The target was a secreted protein from Streptomyces.

Target sequence: MRFSGKALFTVGAASALMLLSPSIASAAYYGSETDYATSSYPADVDQHWEYIGITGVGVSFTGLGDWFKVHDTKKDGYAAVVEWHDVDGTRSGACVSKLGGGTSGGCNKNFYEGHEIEFRAALYNNGTFVRASAWTHSYA

Starting binder sequence: QLSPAIAAIIERFLERAARELRRMGLSISRFRRDVRRFVRRGPRNPALLAQDLEYLKERFIRRRRR

This is the structural model for those sequences.
Amino acid sequence: MRFSGKALFTVGAASALMLLSPSIASAAYYGSETDYATSSYPADVDQHWEYIGITGVGVSFTGLGDWFKVHDTKKDGYAAVVEWHDVDGTRSGACVSKLGGGTSGGCNKNFYEGHEIEFRAALYNNGTFVRASAWTHSYA
Amino acid sequence: QLSPAIAAIIERFLERAARELRRMGLSISRFRRDVRRFVRRGPRNPALLAQDLEYLKERFIRRRRR
């Protein structure tokens, strides 16, 4: 099971002295925390999901467990991405789907309770930003 | 990094926003820092810039008044 794996941050049990090693392939994606979505995420239960989307991608967030969902709604070869940042902190990142058009995926985060999380839907072509929705927000 | 055209758009927006924020008693210098941080991380498409700046102003006001 691959979980909360940040492609650019492959330290499983790293010494603190090695935190500066992974410098090259700095993200083509937004922010500093890149996660790749998997088909494993909470069932659609009665929980509050904030949603936003544009043609080609829809995204949502719930503070119940701090999940992003990303819906790739076109077979155009673009990666469907949630771009997010923690307004009350310093963290920012992306939840990236490479699962293909017509799929949904999820990324699990662990934000501080009550923090405002703002996020948007974005499309990337081979690591290059194409377009995005407006920002929206929710609470962890 | 910002092109001169994008920087000019941001500065014109900040001038208009400063008048509004001053009327509300809100810190223009803190808002300018928010804009700089957001733009360094935000969209690279000028077409989204005005929308993003207005969102940031609304967020700034919301967080200071509530």
């Amino acid at each position: 099971m691959r979980f909360s794996g940040k492609a650019l941050f492959t330290v499983g049990a790293a010494s603190a002295l090695m935190l500066l090693s992974p410098s090259i392939a700095s993200a083509a994606y937004y922010g500093s925390e890149t996660d790749y979505a998997t088909s494993s995420y909470p069932a659609d239960v009665d929980q509050h999901w904030e949603y936003i989307g544009i043609t080609g991608v829809g995204v949502s967030f719930t503070g119940l467990g701090d999940w992003f969902k990303v819906h790739d709604t076109k077979k155009d070869g673009y990666a469907a991405v949630v771009e997010w940042h923690d307004v009350d902190g310093t963290r920012s990142g992306a939840c990236v789907s490479k699962l293909g058009g017509g799929t949904s995926g999820g990324c699990n985060k662990n934000f501080y309770e009550g923090h405002e999380i703002e996020f948007r839907a974005a499309l990337y072509n081979n690591g290059t930003f194409v377009r995005a929705s407006a920002w929206t927000h929710s609470y962890a | 990094q910002l092109s001169p055209a994008i920087a000019a758009i941001i500065e014109r927006f900040l001038e208009r926003a400063a008048r509004e924020l001053r009327r509300m008693g809100l810190s223009i210098s803190r808002f300018r820092r928010d804009v700089r941080r957001f733009v360094r991380r935000g969209p690279r498409n000028p077409a989204l810039l005005a929308q993003d700046l207005e969102y940031l102003k609304e967020r700034f006001i919301r967080r200071r008044r509530r």

All structures and effects on binding described here were predicted by computer, not measured.

Candidate 1, Phe38Tyr/Arg63Leu, came out behind the starting binder in the prediction. It added a hydroxyl to a ring in the binder's second helix and removed a positive charge from the third. Neither design could be placed reliably on the target, so no contact explained the difference, and the starting sequence remained the baseline.

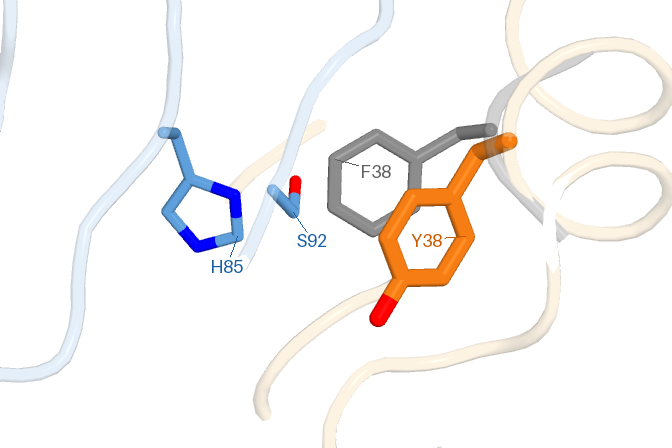
Phe38Tyr near target His85 and Ser92, with the old binder overlaid on the new pose, the old side chain in gray, the new one in orange and target residues in blue. Each close-up shows one of several predicted models, with close polar atoms joined by dashes; a bond that most other predictions lack is treated as absent in the text.

Candidate 2, Phe38Glu/Arg62Lys/Arg63Lys, was predicted to impair binding. An acid replaced the aromatic ring, while the two lysines kept their positions positive but lacked arginine's broad hydrogen-bonding group. The binding pose was still uncertain.

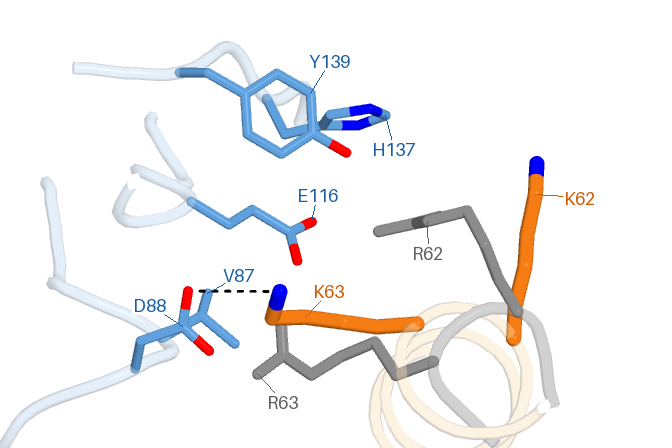
Arg62Lys and Arg63Lys with target Val87, Asp88, Glu116, His137 and Tyr139.

Candidate 3 carried Leu48Tyr/Gln51Glu/Arg59Lys and was inferior by the score. The binder's third helix gained a bulky ring and a negative charge, but without a dependable pose neither could be tied to the result.

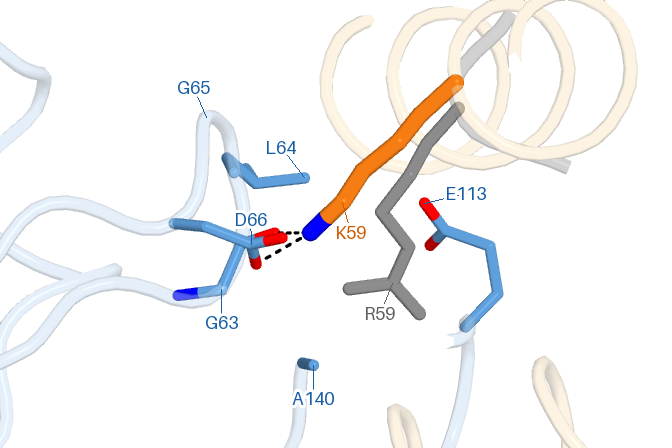
Arg59Lys near target Leu64, Asp66 and Glu113, with the old binder overlaid on the new pose.

Candidate 4, Gly42Ser/Tyr55Asp/Arg59His/Arg63Lys, fell behind the baseline in the prediction. It replaced a flexible loop glycine and made the third helix less positive. Again, no clear binding mode emerged.

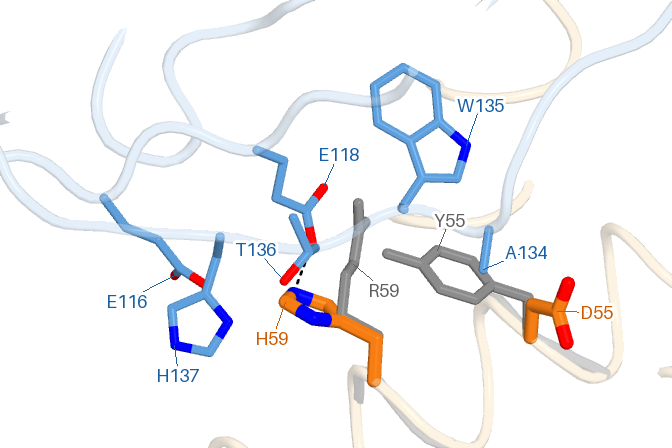
Arg59His and Tyr55Asp near target Glu116, Glu118, Trp135 and His137, with the old binder overlaid on the new pose.

With Phe38Lys/Pro43Trp/Arg62Lys, candidate 5 was predicted to bind less well. It put a charge in place of the binder's Phe38 and exchanged a rigid loop proline for a large aromatic residue. Its placement was too doubtful to interpret.

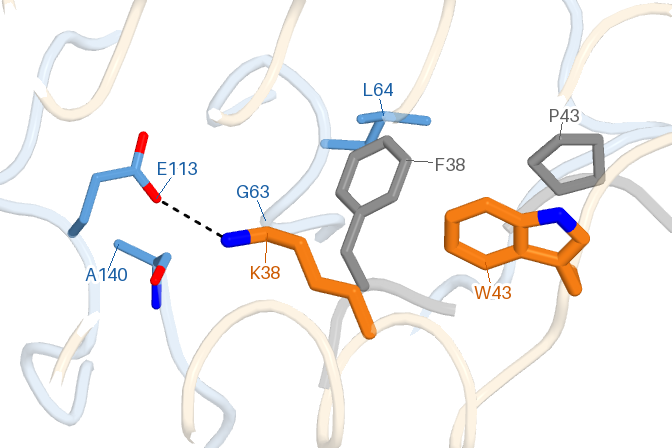
Phe38Lys and Pro43Trp near target Gly63, Leu64 and Glu113, with the old binder overlaid on the new pose.

Candidate 6, Phe38Thr/Gly42Asn/Leu48Val/Arg62Thr, scored as inferior to the baseline. Three helical positions received beta-branched residues, which generally suit helices poorly. That may have contributed, though there were no trustworthy contacts to examine.

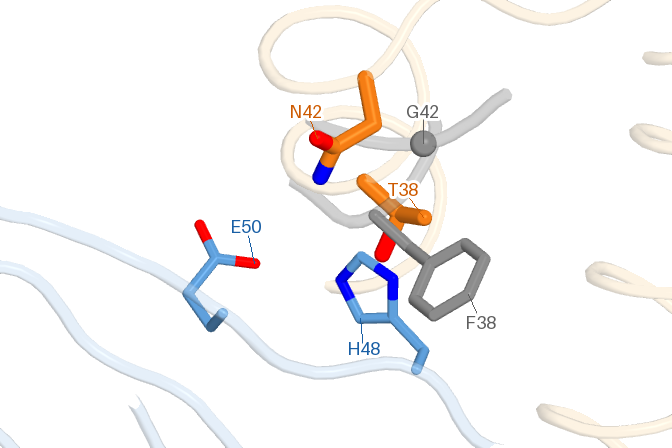
Phe38Thr and Gly42Asn near target His48 and Glu50, with the old binder overlaid on the new pose.

For candidate 7, Phe38Met/Arg41Tyr/Asp52Gln, the prediction was impaired binding. Binder position 38 stayed hydrophobic, while positions 41 and 52 lost their charges. The pose remained unresolved, and so did the cause.

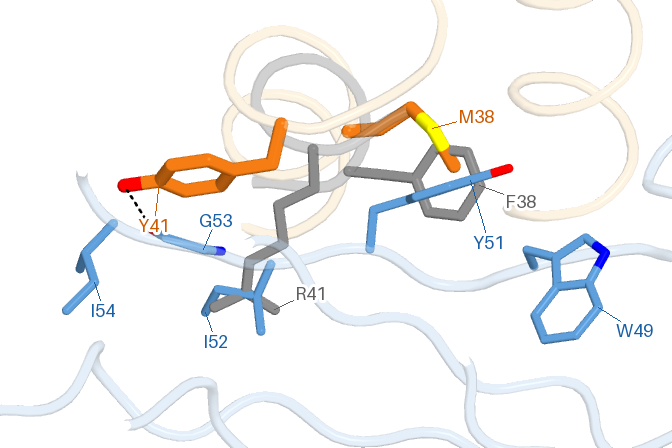
Arg41Tyr and Phe38Met near target Trp49, Tyr51 and Ile54, with the old binder overlaid on the new pose.

Candidate 8, Phe38Gln/Gln51Leu/Arg59Lys, also came out behind in the prediction. It made the second helix more polar and the third more hydrophobic, without settling into a credible position on the target.

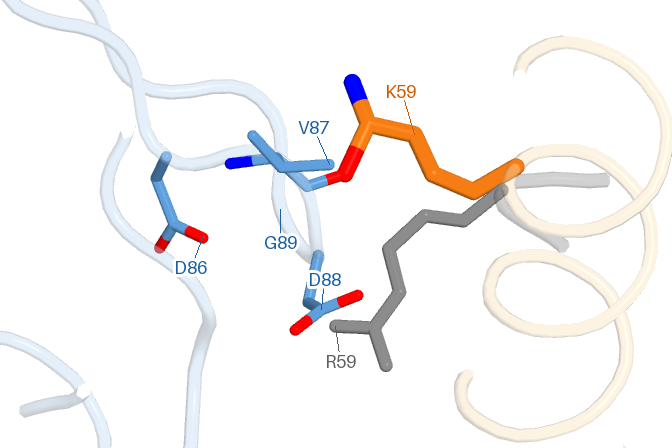
Arg59Lys near target Asp86, Val87 and Asp88, with the old binder overlaid on the new pose.

Candidate 9, Ile6Asp/Arg44Ala/Ala47Gln/Tyr55His, was predicted to improve binding, and it gave the first well-defined complex. His55, in the binder's third helix, hydrogen-bonded to target Glu118 and lay against both that residue and target Trp135. The binder's Asp6, Ala44 and Gln47 made no persistent contact. Histidine plausibly suited this spot because its compact ring can donate a hydrogen bond to a carboxylate while resting against an aromatic neighbor. Its effect was not isolated, however, and all four mutations were carried into the new baseline.

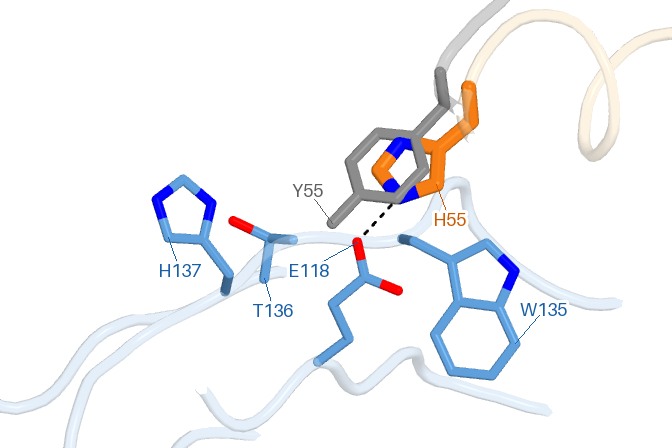
Tyr55His with target Glu118, Trp135, Thr136 and His137.

Candidate 10, Asn45Tyr/Leu48Gln, came out far behind this baseline in the prediction. The binder's loop residue Asn45 and third-helix residue Leu48 had both rested against target Phe129. With one enlarged and the other made polar, the complex was no longer reliably predicted. Disturbed packing around that ring was a possible cause, but no new contacts were available to check it.

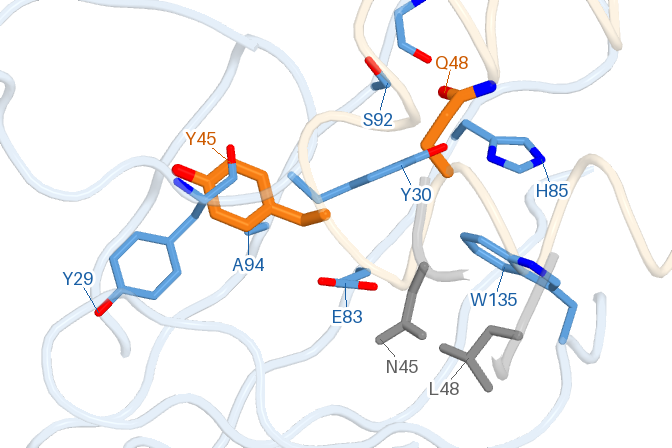
Asn45Tyr and Leu48Gln overlaid on the baseline pose, with target Tyr30, Glu83, His85 and Trp135.

Candidate 11, Asp52Tyr/Arg59Tyr/Arg62Gln, was greatly inferior by the score. In the baseline, binder Asp52 formed a salt bridge with target Arg120 and a hydrogen bond with target Trp135. Binder Arg59 paired with target Glu118, hydrogen-bonded to target His85 and leaned on target Val87, while binder Arg62 paired with target Glu116. The mutations neutralized this face of the third helix, and the defined pose disappeared, suggesting that the matched charges had together helped to position it.

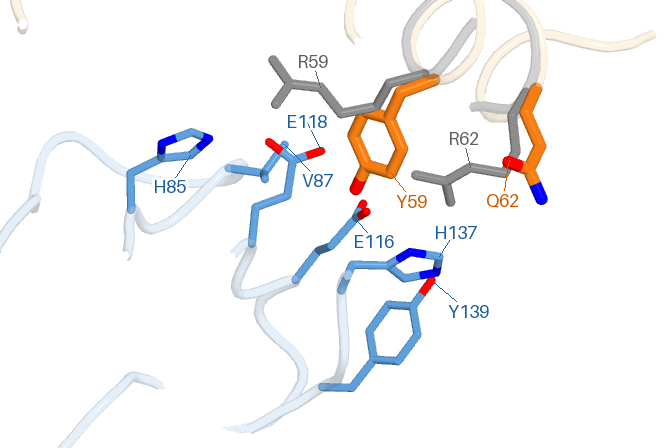
Arg59Tyr and Arg62Gln overlaid on the baseline pose, with target His85, Val87, Glu116 and Glu118.

Candidate 12, Phe38His/Gly42Ile/Arg59Lys, was predicted to impair binding severely. Binder Phe38 had nestled against target His85 and Trp135, and binder Gly42 had only grazed target Tyr30. The candidate had no reliable pose, and any of its mutations could have contributed. Histidine is more polar than phenylalanine, isoleucine restricts a loop, and lysine may not have reproduced arginine's simultaneous hold on target His85 and Glu118.

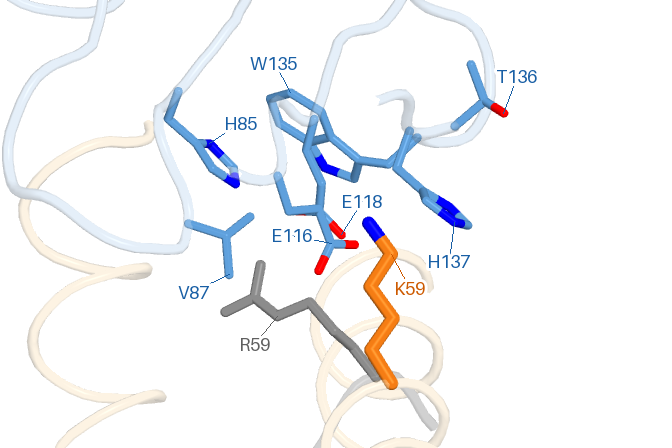
Arg59Lys overlaid on the baseline pose, with target His85, Val87, Glu118 and Trp135.

Candidate 13 introduced Arg41His/Arg59Trp and finished far behind in the prediction. Arg41, at the end of the binder's second helix, had lain against target Tyr30, His85 and Ser92. It had also hydrogen-bonded to the backbone of target Gly89 and, through its own backbone, to that of target Gly31. Histidine probably lacked the reach, and tryptophan at binder position 59 could not keep the salt bridge to target Glu118. The pose became uncertain.

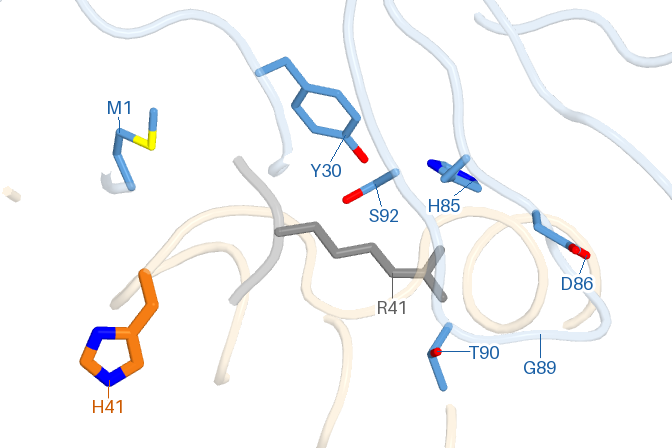
Arg41His overlaid on the baseline pose, with target Tyr30, His85, Gly89 and Ser92.

Candidate 14, Arg19Pro/Arg40Gly/Asn45Tyr, came out far ahead in the prediction and became the baseline. Where binder Asn45 had simply touched target Phe129, Tyr45 packed against target Phe129 and Arg120 and hydrogen-bonded to target Glu83 and Tyr124. Binder Pro43 also gained contact with target Tyr30. Neither position 19 nor position 40 of the binder touched the target consistently, before or after.

Tyrosine seemed well matched to this patch, offering a ring for packing and a hydroxyl for polar partners. Yet the same mutation had been part of the large predicted loss in candidate 10, so it was no guarantee of improvement. Proline and glycine both tend to disrupt helices and might have adjusted the binder's shape, but the contacts did not establish that.

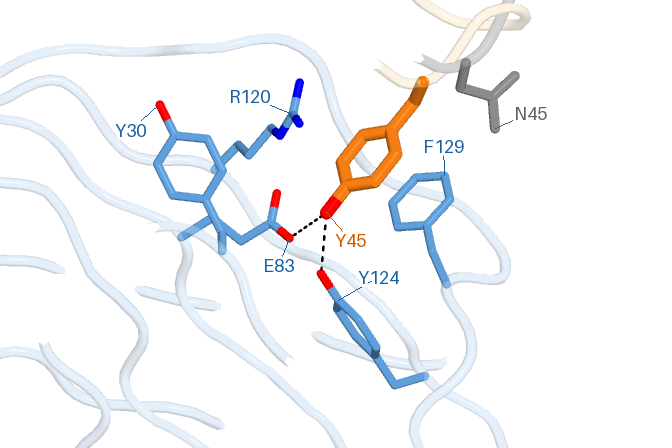
Asn45Tyr with target Tyr30, Glu83, Arg120, Tyr124 and Phe129.

Candidate 15, Ala44Val/Leu48Gln, was superior by the score, and both mutations joined the baseline. Binder Gln48 kept leucine's contact with target Phe129, added packing against target Ala132 and hydrogen-bonded to that residue's backbone. Binder Gln51 newly met target Ala134, while the loop residue Val44, like the alanine before it, had no lasting contact. Glutamine appeared to preserve the packing while its amide reached a polar partner.

This design contained both mutations of candidate 10 and differed from it only by Pro19, Gly40 and Val44. The opposite outcomes therefore pointed to a strong influence from binder residues that did not steadily touch the target.

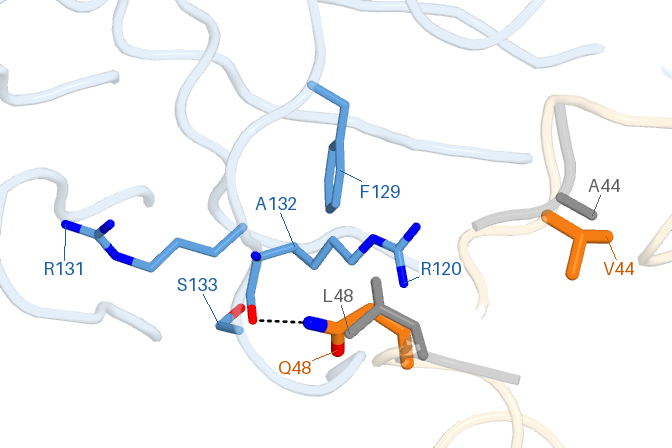
Leu48Gln and Ala44Val with target Arg120, Phe129, Arg131 and Ala132.

Candidate 16, Arg41Lys/Gln51Asn/His55Phe, was predicted to impair binding sharply. In the baseline, binder Arg41 now hydrogen-bonded to the backbone of target Asp86, Gly89 and Arg91, a network that lysine's single amino group would struggle to match. Asparagine shortened the side chain that had reached target Ala134, and phenylalanine could not supply histidine's hydrogen bond to target Glu118. No dependable pose remained, and the three effects could not be separated.

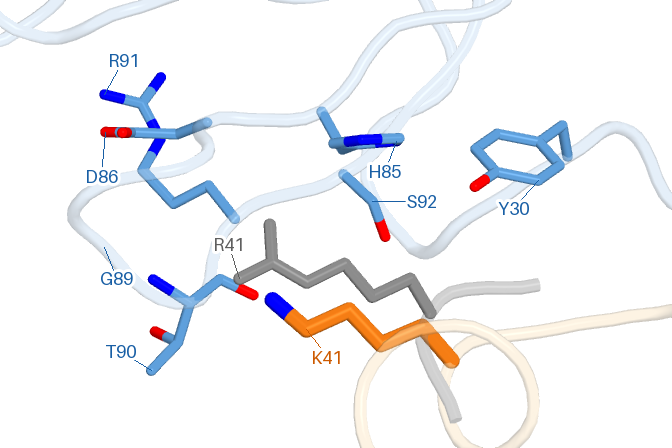
Arg41Lys overlaid on the baseline pose, with target His85, Asp86, Gly89, Arg91 and Ser92.

Candidate 17, Arg37His/Gly42Asp/Asp52Ser, was far inferior by the score. Binder Arg37 had hydrogen-bonded to the backbone of target Gly89, binder Gly42 had brushed target Tyr30 and Gly31, and binder Asp52 had engaged target Arg120 and Trp135. The candidate could not be placed with confidence. Shorter reach at position 37, crowding at 42 and the missing charge at 52 were all plausible reasons, and the baseline was kept.

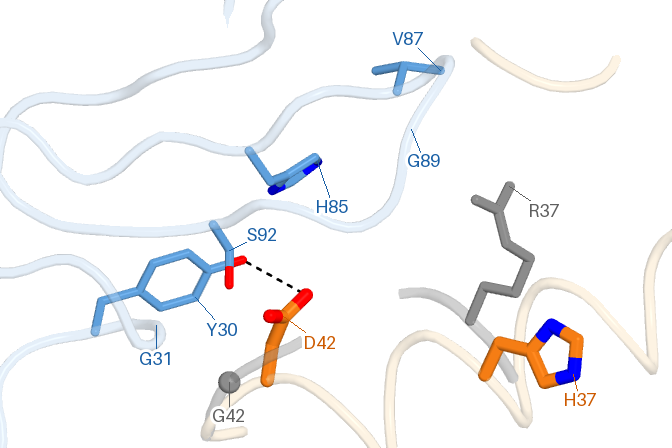
Gly42Asp and Arg37His with target Tyr30, Gly31, His85 and Gly89.

The best design overall was candidate 15, which came out far ahead of the starting binder in the prediction and had a confidently modelled interface. It carried Ile6Asp/Arg19Pro/Arg40Gly/Arg44Val/Asn45Tyr/Ala47Gln/Leu48Gln/Tyr55His.

Final binder sequence: QLSPADAAIIERFLERAAPELRRMGLSISRFRRDVRRFVGRGPVYPQQLAQDLEHLKERFIRRRRR

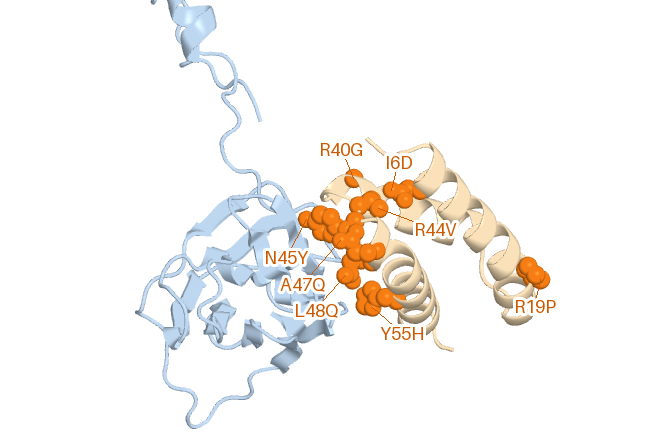
The final complex, with the target in pale blue, the binder in pale orange and side chains that differ from the start as orange spheres.

The predictions favored a binder whose third helix matched the target's charges. That meant an acid at binder position 52 facing target Arg120, and arginines at 59, 62 and 63 facing the acidic patch of target Glu118, Glu116 and Asp88. Between them, a small hydrogen-bonding ring, His55, met target Glu118 and Trp135. In the second helix, the favored design used Arg37 and Arg41 to reach the target's loop backbone around Gly89, and Phe38 to cover target His85 and Trp135. Around target Phe129, it used side chains able both to pack and to hydrogen-bond, Tyr45 and Gln48, with further packing along the interface from binder Pro43, Gln47 and Gln51.

The predictions argued against replacing the binder's Phe38, Arg41, Gly42, Asp52, Arg59, Arg62 or Arg63, even with lysine standing in for arginine, although each was changed only alongside other mutations. They also cautioned against transferring Tyr45 and Gln48 on their own, since that pair was favored only in a binder that also carried Pro19, Gly40 and Val44.